The target is archaeal 50S ribosomal protein L20: MPSKSEPRKWARVAPGKLYGWHKDMPQAKRWTLISRAVKRDSYATIVRRLNQLRNLTKDRGTKAIAAKDMAYLKKKFKK

The starting binder was a nanobody (VHH): QVQLQESGGGLVQAGGSLRLSCAASGSIDEILQTDWDRQAPGKQRELVATIAANGDIRYADSVKGRFTISRDNAKNTVYLQMNSLKPEDTAVYYCNALIRLRSGDFGHYWGQGTQVTVSS

A model of the two together, with the target as the first chain:
Amino acid sequence: MPSKSEPRKWARVAPGKLYGWHKDMPQAKRWTLISRAVKRDSYATIVRRLNQLRNLTKDRGTKAIAAKDMAYLKKKFKK
Amino acid sequence: QVQLQESGGGLVQAGGSLRLSCAASGSIDEILQTDWDRQAPGKQRELVATIAANGDIRYADSVKGRFTISRDNAKNTVYLQMNSLKPEDTAVYYCNALIRLRSGDFGHYWGQGTQVTVSS
Repeated sequence: MPSKSEPRKWARVAPGKLYGWHKDMPQAKRWTLISRAVKRDSYATIVRRLNQLRNLTKDRGTKAIAAKDMAYLKKKFKK
Repeated sequence: QVQLQESGGGLVQAGGSLRLSCAASGSIDEILQTDWDRQAPGKQRELVATIAANGDIRYADSVKGRFTISRDNAKNTVYLQMNSLKPEDTAVYYCNALIRLRSGDFGHYWGQGTQVTVSS
């Protein structure tokens, strides 16, 4: 959403936590971690943080795993 | 956990140049995005330039062609080269950065600002 002082040309990135999530964690551990994070902060918040990382990082592995984990969260939590 | 330190501000004649630096130190995994903002007296803070880890760069229309944002990854430092300065560029310039910490969390950090004054 645009603010009074910040046009919608590019979004400001909110600070936040991914609770130690890393591309190199085993999938089961990553999925448990982010499912708990969704319950703490919300689906919308955690997906936004993963998508932010996916978009901004230069690391192709992180991009791929973030996208996979976002798809997992969508299947698990989105109606 | 992370500190940003700005430098390079000062007084310069119109048409001159300045180079601002924003050095980051601390528990950094990756600097995902660094922005330069500015705020002139009586005006709203505005975004001037941004650089992302993926290489994306954007400028405000008012500075395109005159300002160049760049990064030295070895020094964790982002620069703003400001050429063809105008009195309208007079402002406090702030750097801020989104940083992936070694813990895996994000932190968003701000410098204290550096004054740029362009005299006619």

The site combined a helical patch of the target, including Arg49, Gln52, Leu53 and Leu56, with loops around Trp10, Val13 to Trp21, and Thr57. The nanobody's CDR1 and CDR2 loops met the end of the helix, while CDR3 spanned helix and loop. Numbering is sequential along each chain. All structures and binding effects described here were computed, not measured.

## Variant 1

The replacements were leucine 32 to arginine and alanine 52 to glycine. Leu32 had packed against target Leu53, Leu56 and Thr57, while Ala52 grazed Leu56. Predicted affinity decreased sharply, and no reliable pose emerged. A charge probably suited this hydrophobic patch poorly.

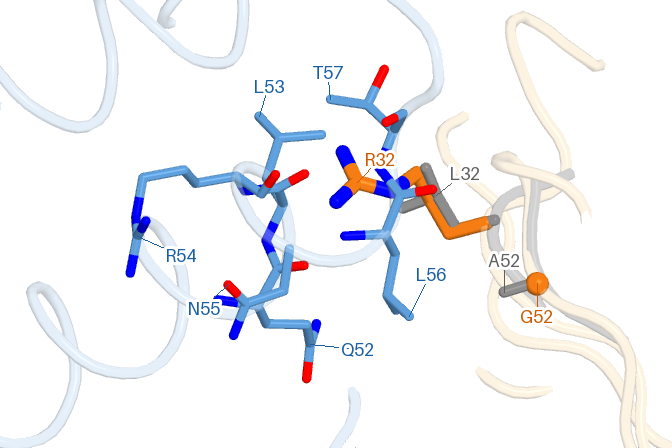
Leucine 32 to arginine and alanine 52 to glycine, overlaid on the parent pose, with old side chains gray, new ones orange and target Gln52 to Thr57 blue. Here and below, any dashes link polar atoms that lie close in one sampled model; the text counts only contacts that most of the models share.

## Variant 2

Serine 103 and aspartate 105 were both changed to glutamine. Ser103 had brushed target Gly20, and Asp105 had rested on Lys17 and hydrogen-bonded to the Leu18 and Tyr19 backbone. The variant ranked worse. Both glutamines only skimmed target Gly20, suggesting that the loop had lost an anchor.

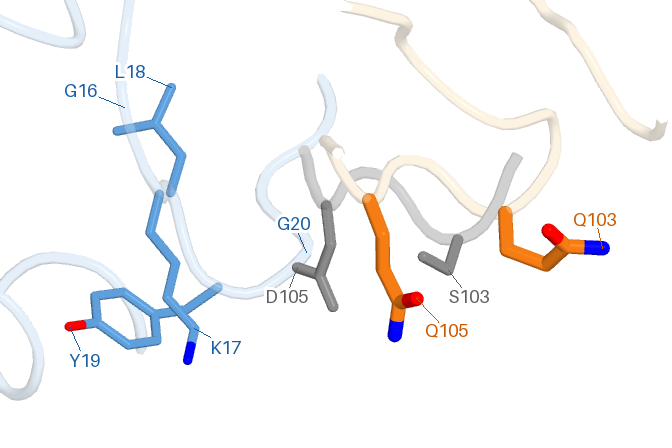
Serine 103 and aspartate 105 to glutamine, beside target Gly16 to Gly20.

## Variant 3

Leucine 98 to phenylalanine was paired with arginine 100 to tyrosine. Leu98 had contacted target Val13 and Gln52, and Arg100 had met Leu53 and the Trp21 backbone. The pair outperformed the starting design in silico and became the parent sequence. Phe98 additionally reached target Ala14 and Leu56, while Tyr100 packed against Lys23 and Leu53 and hydrogen-bonded to the Lys23 backbone. Broader aromatic packing apparently outweighed the loss of salt bridges from binder Asp35 and Asp37 to target Arg12.

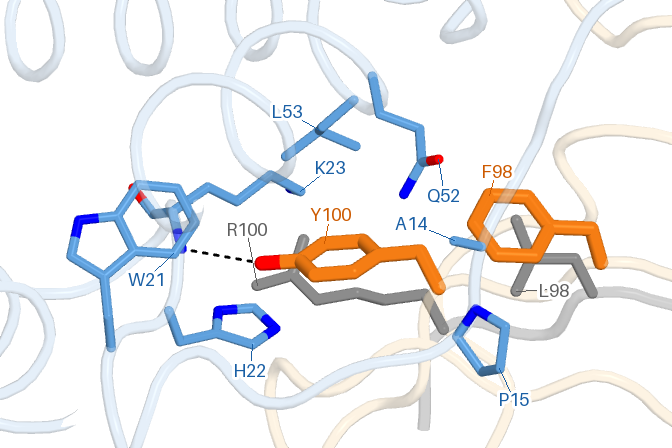
Leucine 98 to phenylalanine and arginine 100 to tyrosine, near target Ala14, Lys23, Gln52 and Leu53.

## Variant 4

Arginine 58, which lay against target Trp10, was changed to isoleucine, and arginine 102, marginally touching target His22, to alanine. The modelled interaction weakened. Ile58 still met target Trp10 but binder Leu47 no longer did, perhaps leaving the ring less well covered.

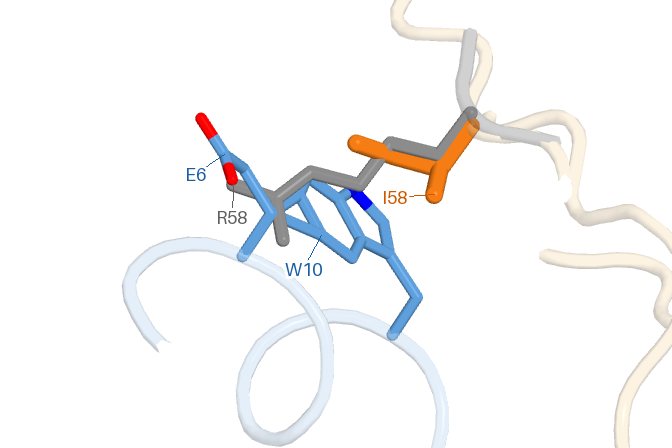
Arginine 58 to isoleucine, near target Glu6 and Trp10.

## Variant 5

This variant combined glutamate 30 to tryptophan, leucine 32 to glutamine and leucine 101 to glycine. Glu30 had hydrogen-bonded to target Thr57 and the Lys58 backbone, Leu32 had covered the helical patch, and Leu101 had grazed target His22. It ranked far worse and had no dependable pose, plausibly because CDR1 lost both polar and hydrophobic anchors.

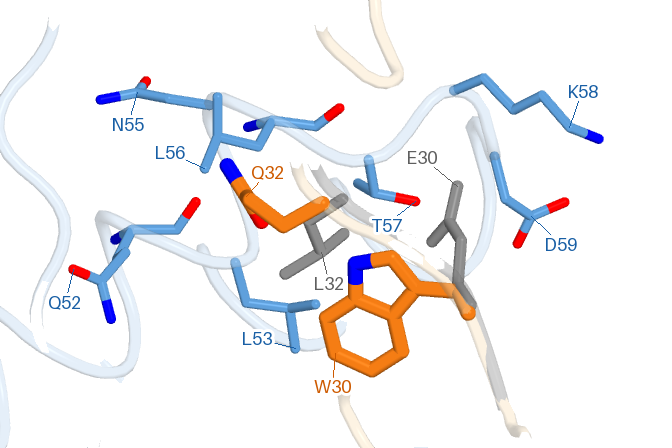
Glutamate 30 to tryptophan and leucine 32 to glutamine, overlaid on the parent pose near target Leu53 and Leu56 to Lys58.

## Variant 6

Aspartate 29 to serine accompanied leucine 32 to threonine. Asp29 had bonded with target His22 and Lys23, close to the like-charged Asp24, while Leu32 sat on the helical patch. The result was a much poorer predicted binder that could not be placed reliably. Threonine may be too short and polar to substitute for leucine.

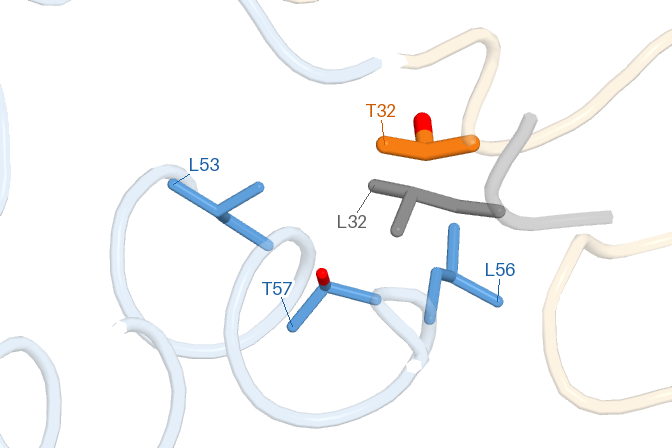
Leucine 32 to threonine, near target Leu53, Leu56 and Thr57.

## Variant 7

Glutamate 30, the partner of target Thr57 and Lys58, was changed to arginine, and leucine 101, beside target His22, to phenylalanine. Predicted affinity fell steeply, leaving the pose uncertain. As in variant 5, loss of the hydrogen-bond-accepting carboxylate was a possible cause, although position 101 changed both times.

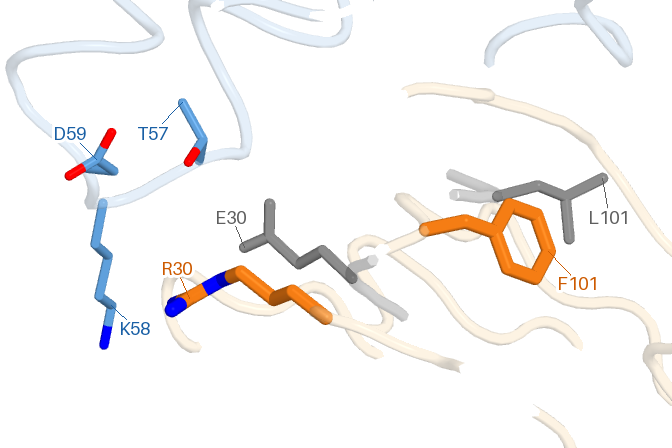
Glutamate 30 to arginine and leucine 101 to phenylalanine, with target Thr57 to Asp59.

## Variant 8

The replacements were tyrosine 100 to tryptophan, serine 103 to asparagine and aspartate 105 to glutamate. On the target, Tyr100 had engaged Lys23 and Leu53, Ser103 had brushed Trp21 and His22, and Asp105 had held Lys17 and Leu18. The variant greatly underperformed in silico. In a shifted pose, Trp100 met target Trp21 and Leu53, while Asn103 and Glu105 made no lasting contact. Lost hydrogen bonds to the target backbone probably contributed.

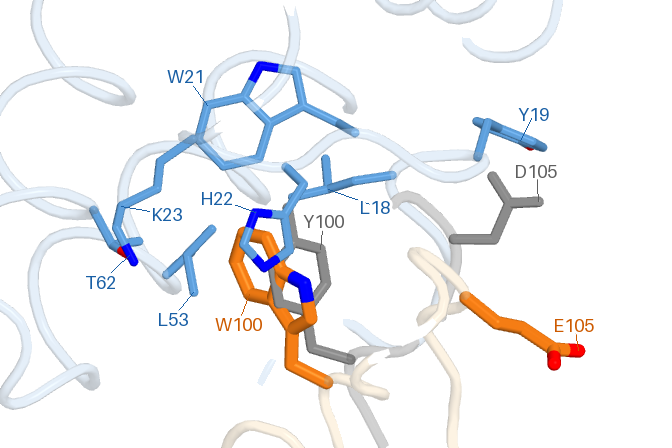
Tyrosine 100 to tryptophan and aspartate 105 to glutamate, near target Leu18, Trp21, Lys23 and Leu53.

## Variant 9

Phenylalanine 98 to tyrosine was combined with glycine 104 to histidine. Phe98 had packed against target Val13, Ala14, Gln52 and Leu56, and Gly104 had skimmed Leu18, Trp21 and His22. Predicted affinity decreased. The pose moved, with Tyr98 hydrogen-bonding to target Arg12 and the Val13 backbone, and His104 meeting Gly20 and His22. The hydroxyl may have drawn the ring off the helix.

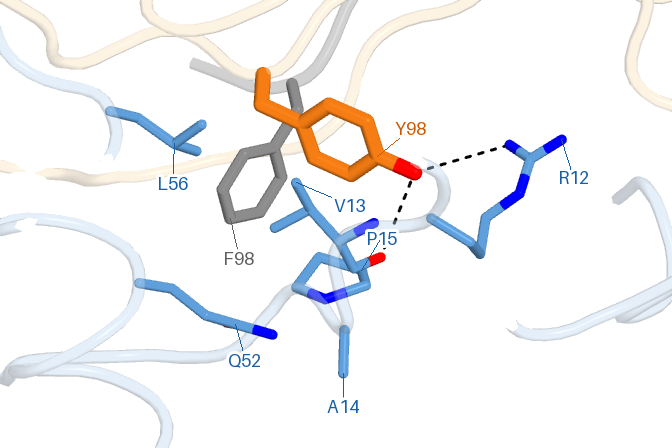
Phenylalanine 98 to tyrosine, near target Arg12 to Pro15, Gln52 and Leu56.

## Variant 10

Tyrosine 100, against target Lys23 and Leu53, was changed to leucine, and histidine 108, against target Val13, to phenylalanine. The modelled interaction became far weaker. Both replacements removed hydrogen-bonding groups, but no trustworthy pose was available to explain the result.

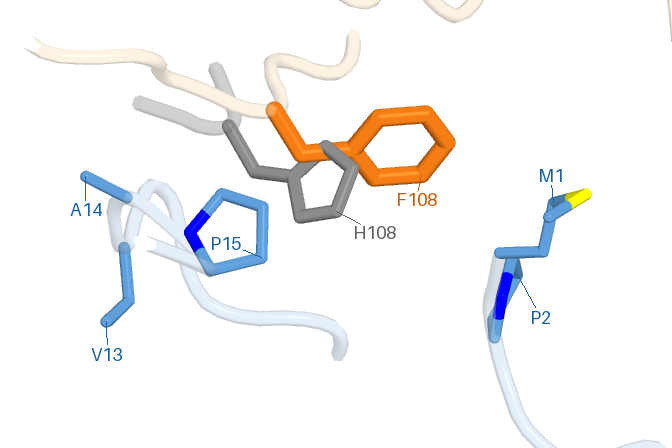
Histidine 108 to phenylalanine, near target Pro2 and Val13 to Pro15.

## Variant 11

Tyrosine 100 to glycine came with phenylalanine 106 to methionine. Tyr100 had contacted target Lys23 and Leu53. Phe106 had packed against target Pro15, Leu18, Arg49 and Leu53, with a backbone hydrogen bond to Gly16. The variant ranked much worse. The pose shifted, Gly100 made no stable contact, and Met106 retained only target Leu18 and Leu53. Renewed salt bridges to target Arg12 seemingly could not offset the lost packing.

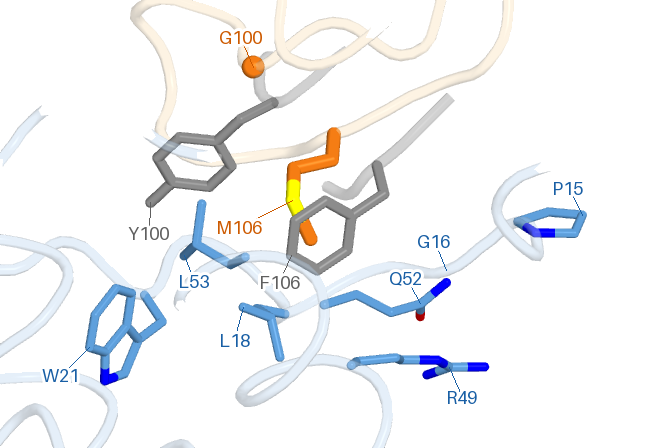
Tyrosine 100 to glycine and phenylalanine 106 to methionine, near target Leu18, Trp21, Arg49 and Leu53.

## Variant 12

The same residues, both touching target Leu53, were changed differently: tyrosine 100 to arginine and phenylalanine 106 to tyrosine. This gave a poorer predicted binder. Arg100 only grazed target His22 and Leu53, while Tyr106 lay against Gly16, Leu18 and Leu53 without the backbone hydrogen bond. Looser contact with the helix was a likely cost.

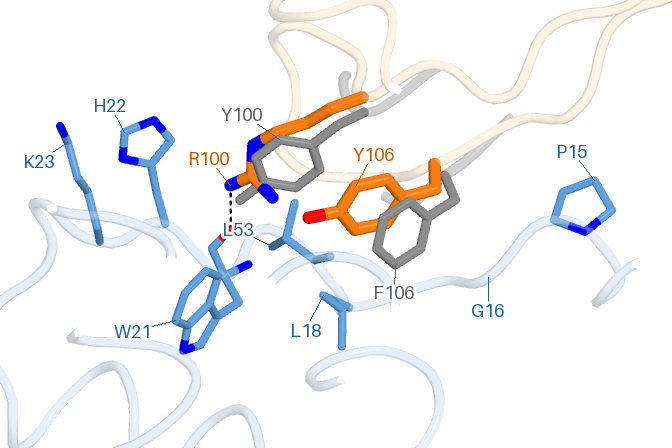
Tyrosine 100 to arginine and phenylalanine 106 to tyrosine, near target Gly16, Leu18, His22 and Leu53.

## Variant 13

Glutamine 33 to threonine was paired with phenylalanine 106 to tyrosine. Gln33 had lightly touched target Ala11, Val13 and Leu56, and Phe106 had bridged loop and helix. The pair underperformed in silico. Thr33 packed against target Leu56, and Tyr106 hydrogen-bonded to the Gly16 and Arg49 backbone but left Pro15 and Leu53. Together with variant 12, this suggested that a hydroxyl fitted poorly here.

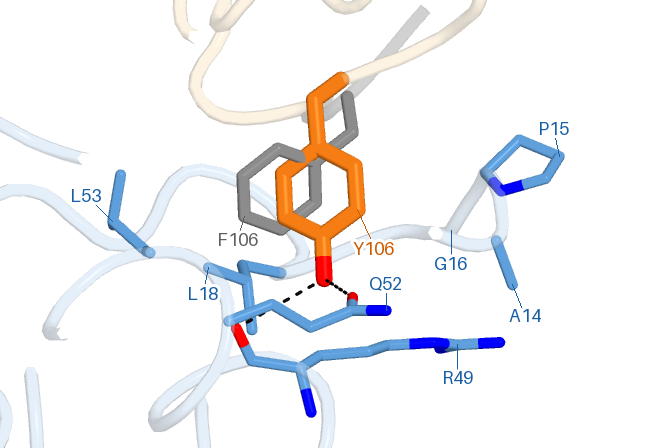
Phenylalanine 106 to tyrosine, near target Pro15, Gly16, Leu18, Arg49 and Leu53.

## Variant 14

This variant carried aspartate 29 to glycine, arginine 102 to histidine and phenylalanine 106 to leucine. On the target, Asp29 had faced His22 to Asp24, Arg102 had brushed His22, and Phe106 had sat among Pro15, Leu18, Arg49 and Leu53. Predicted affinity increased greatly, and all three replacements entered the parent sequence.

Leu106 kept its predecessor's contacts apart from target Leu53, while Gly29 and His102 made no persistent ones. Binder Phe98 gained target Pro15, Asp105 formed a salt bridge with target Lys17, and Tyr100 moved its hydrogen bond to the target Trp21 backbone. The smaller leucine may have let CDR3 settle, although no replacement was tested alone.

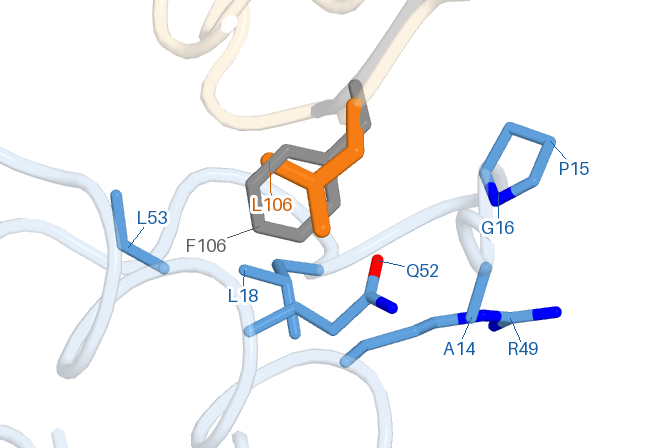
Phenylalanine 106 to leucine, near target Pro15, Gly16, Leu18 and Arg49.

## Variant 15

Glycine 29, which had no regular partner, was changed back to aspartate, and alanine 53, resting on target Thr57, to serine. The variant ranked better and became the parent sequence. Asp29 lay near the like-charged target Asp24, Ser53 grazed target Leu56 and Lys58, and Tyr100 returned to target Lys23. These contacts did not clearly explain the gain.

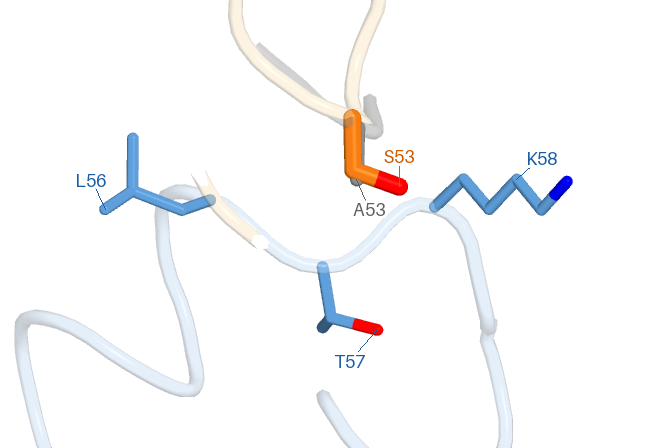
Alanine 53 to serine, beside target Leu56 to Lys58.

## Variant 16

Serine 53 and glycine 104 were both changed to leucine. Ser53 had skimmed target Leu56 and Lys58, and Gly104 target Leu18, Trp21 and His22. The modelled interaction weakened greatly, with no reliable pose. One or both positions may lack room for a bulky side chain.

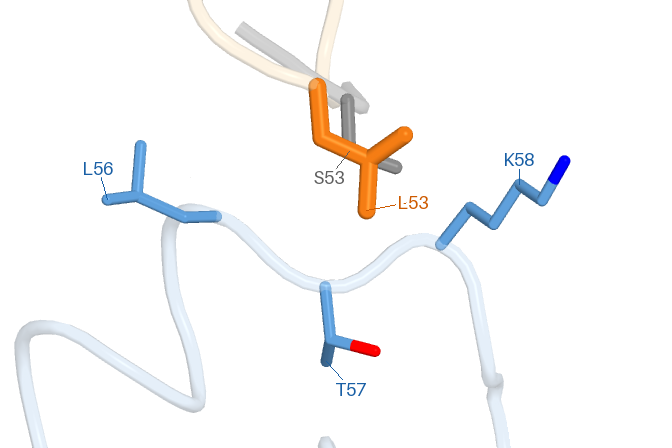
Serine 53 to leucine, beside target Leu56 to Lys58.

## Variant 17

Serine 53 to methionine accompanied phenylalanine 98 to tyrosine. Ser53 had made only glancing contacts, whereas Phe98 had covered target Val13 to Pro15, Gln52 and Leu56. This was a far poorer predicted binder. Met53 reached target Lys58, and Tyr98 hydrogen-bonded to target Arg12 but packed only against Val13, apparently an unfavorable exchange.

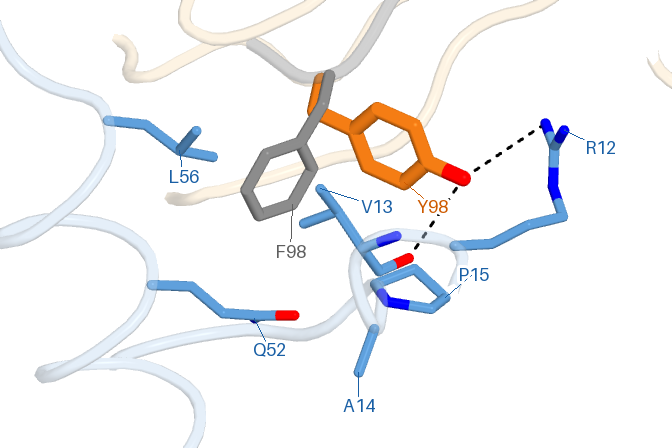
Phenylalanine 98 to tyrosine, with target Arg12 to Pro15, Gln52 and Leu56.

## Variant 18

Phenylalanine 98 to tyrosine was combined with leucine 106 to arginine. Phe98 had spanned loop and helix, and Leu106 had met target Arg49 and the Gly16 backbone. Predicted affinity dropped sharply. In a shifted pose, Tyr98 retained target Val13, Pro15 and Leu56, while Arg106 touched only Leu18. Added polarity, including a positive charge near target Arg49, probably disturbed the packing.

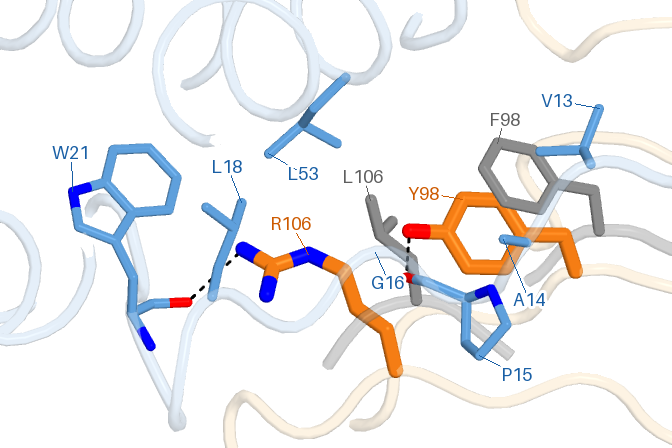
Phenylalanine 98 to tyrosine and leucine 106 to arginine, near target Val13, Pro15, Leu18 and Leu56.

## Variant 19

The replacements were glycine 104 to alanine and aspartate 105 to serine. Gly104 had brushed the target loop, and Asp105 had held target Lys17 and the Leu18 backbone. The variant ranked far worse. Ala104 formed a backbone hydrogen bond with target Leu18 and packed against Gly20 and His22, but Ser105 scarcely reached Gly16 and Lys17. Losing the aspartate likely outweighed the new contacts.

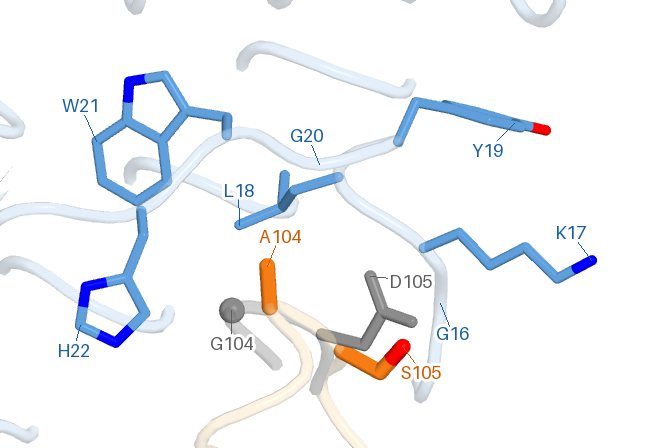
Glycine 104 to alanine and aspartate 105 to serine, beside target Gly16 to His22.

## Final design and target preferences

Variant 15 was the best design, ranking far better than the start: QVQLQESGGGLVQAGGSLRLSCAASGSIDEILQTDWDRQAPGKQRELVATIASNGDIRYADSVKGRFTISRDNAKNTVYLQMNSLKPEDTAVYYCNAFIYLHSGDLGHYWGQGTQVTVSS

Its confidently predicted complex carried Ser53, Phe98, Tyr100, His102 and Leu106 as the net changes to the binder.

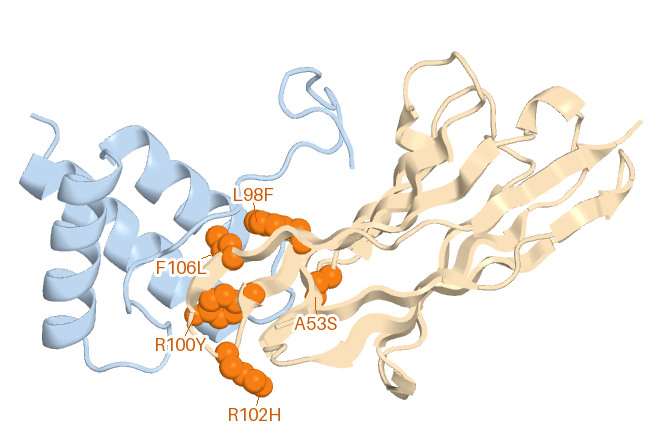
The final complex, with the target pale blue, the binder pale orange and side chains that differ from the start as orange spheres.

The predictions favored nonpolar packing between the target's loop and helix. On the binder, this meant phenylalanine at 98 over target Val13 to Pro15 and Leu56, leucine at 106 against target Arg49, and leucine at 32 on target Leu53 and Leu56. Around that core, they favored side chains that hydrogen-bond to the target backbone: tyrosine at 100 to Lys23, aspartate at 105 to Leu18, and glutamate at 30 to Lys58. Small residues at binder positions 53 and 104, and arginine at 58 over target Trp10, completed the pattern.

The predictions disfavored polar or charged side chains at binder positions 32, 98 and 106, bulk at 53 and 104, and giving up packing for polar contacts with target Arg12. Because every variant combined replacements, these preferences for individual positions remain inferences.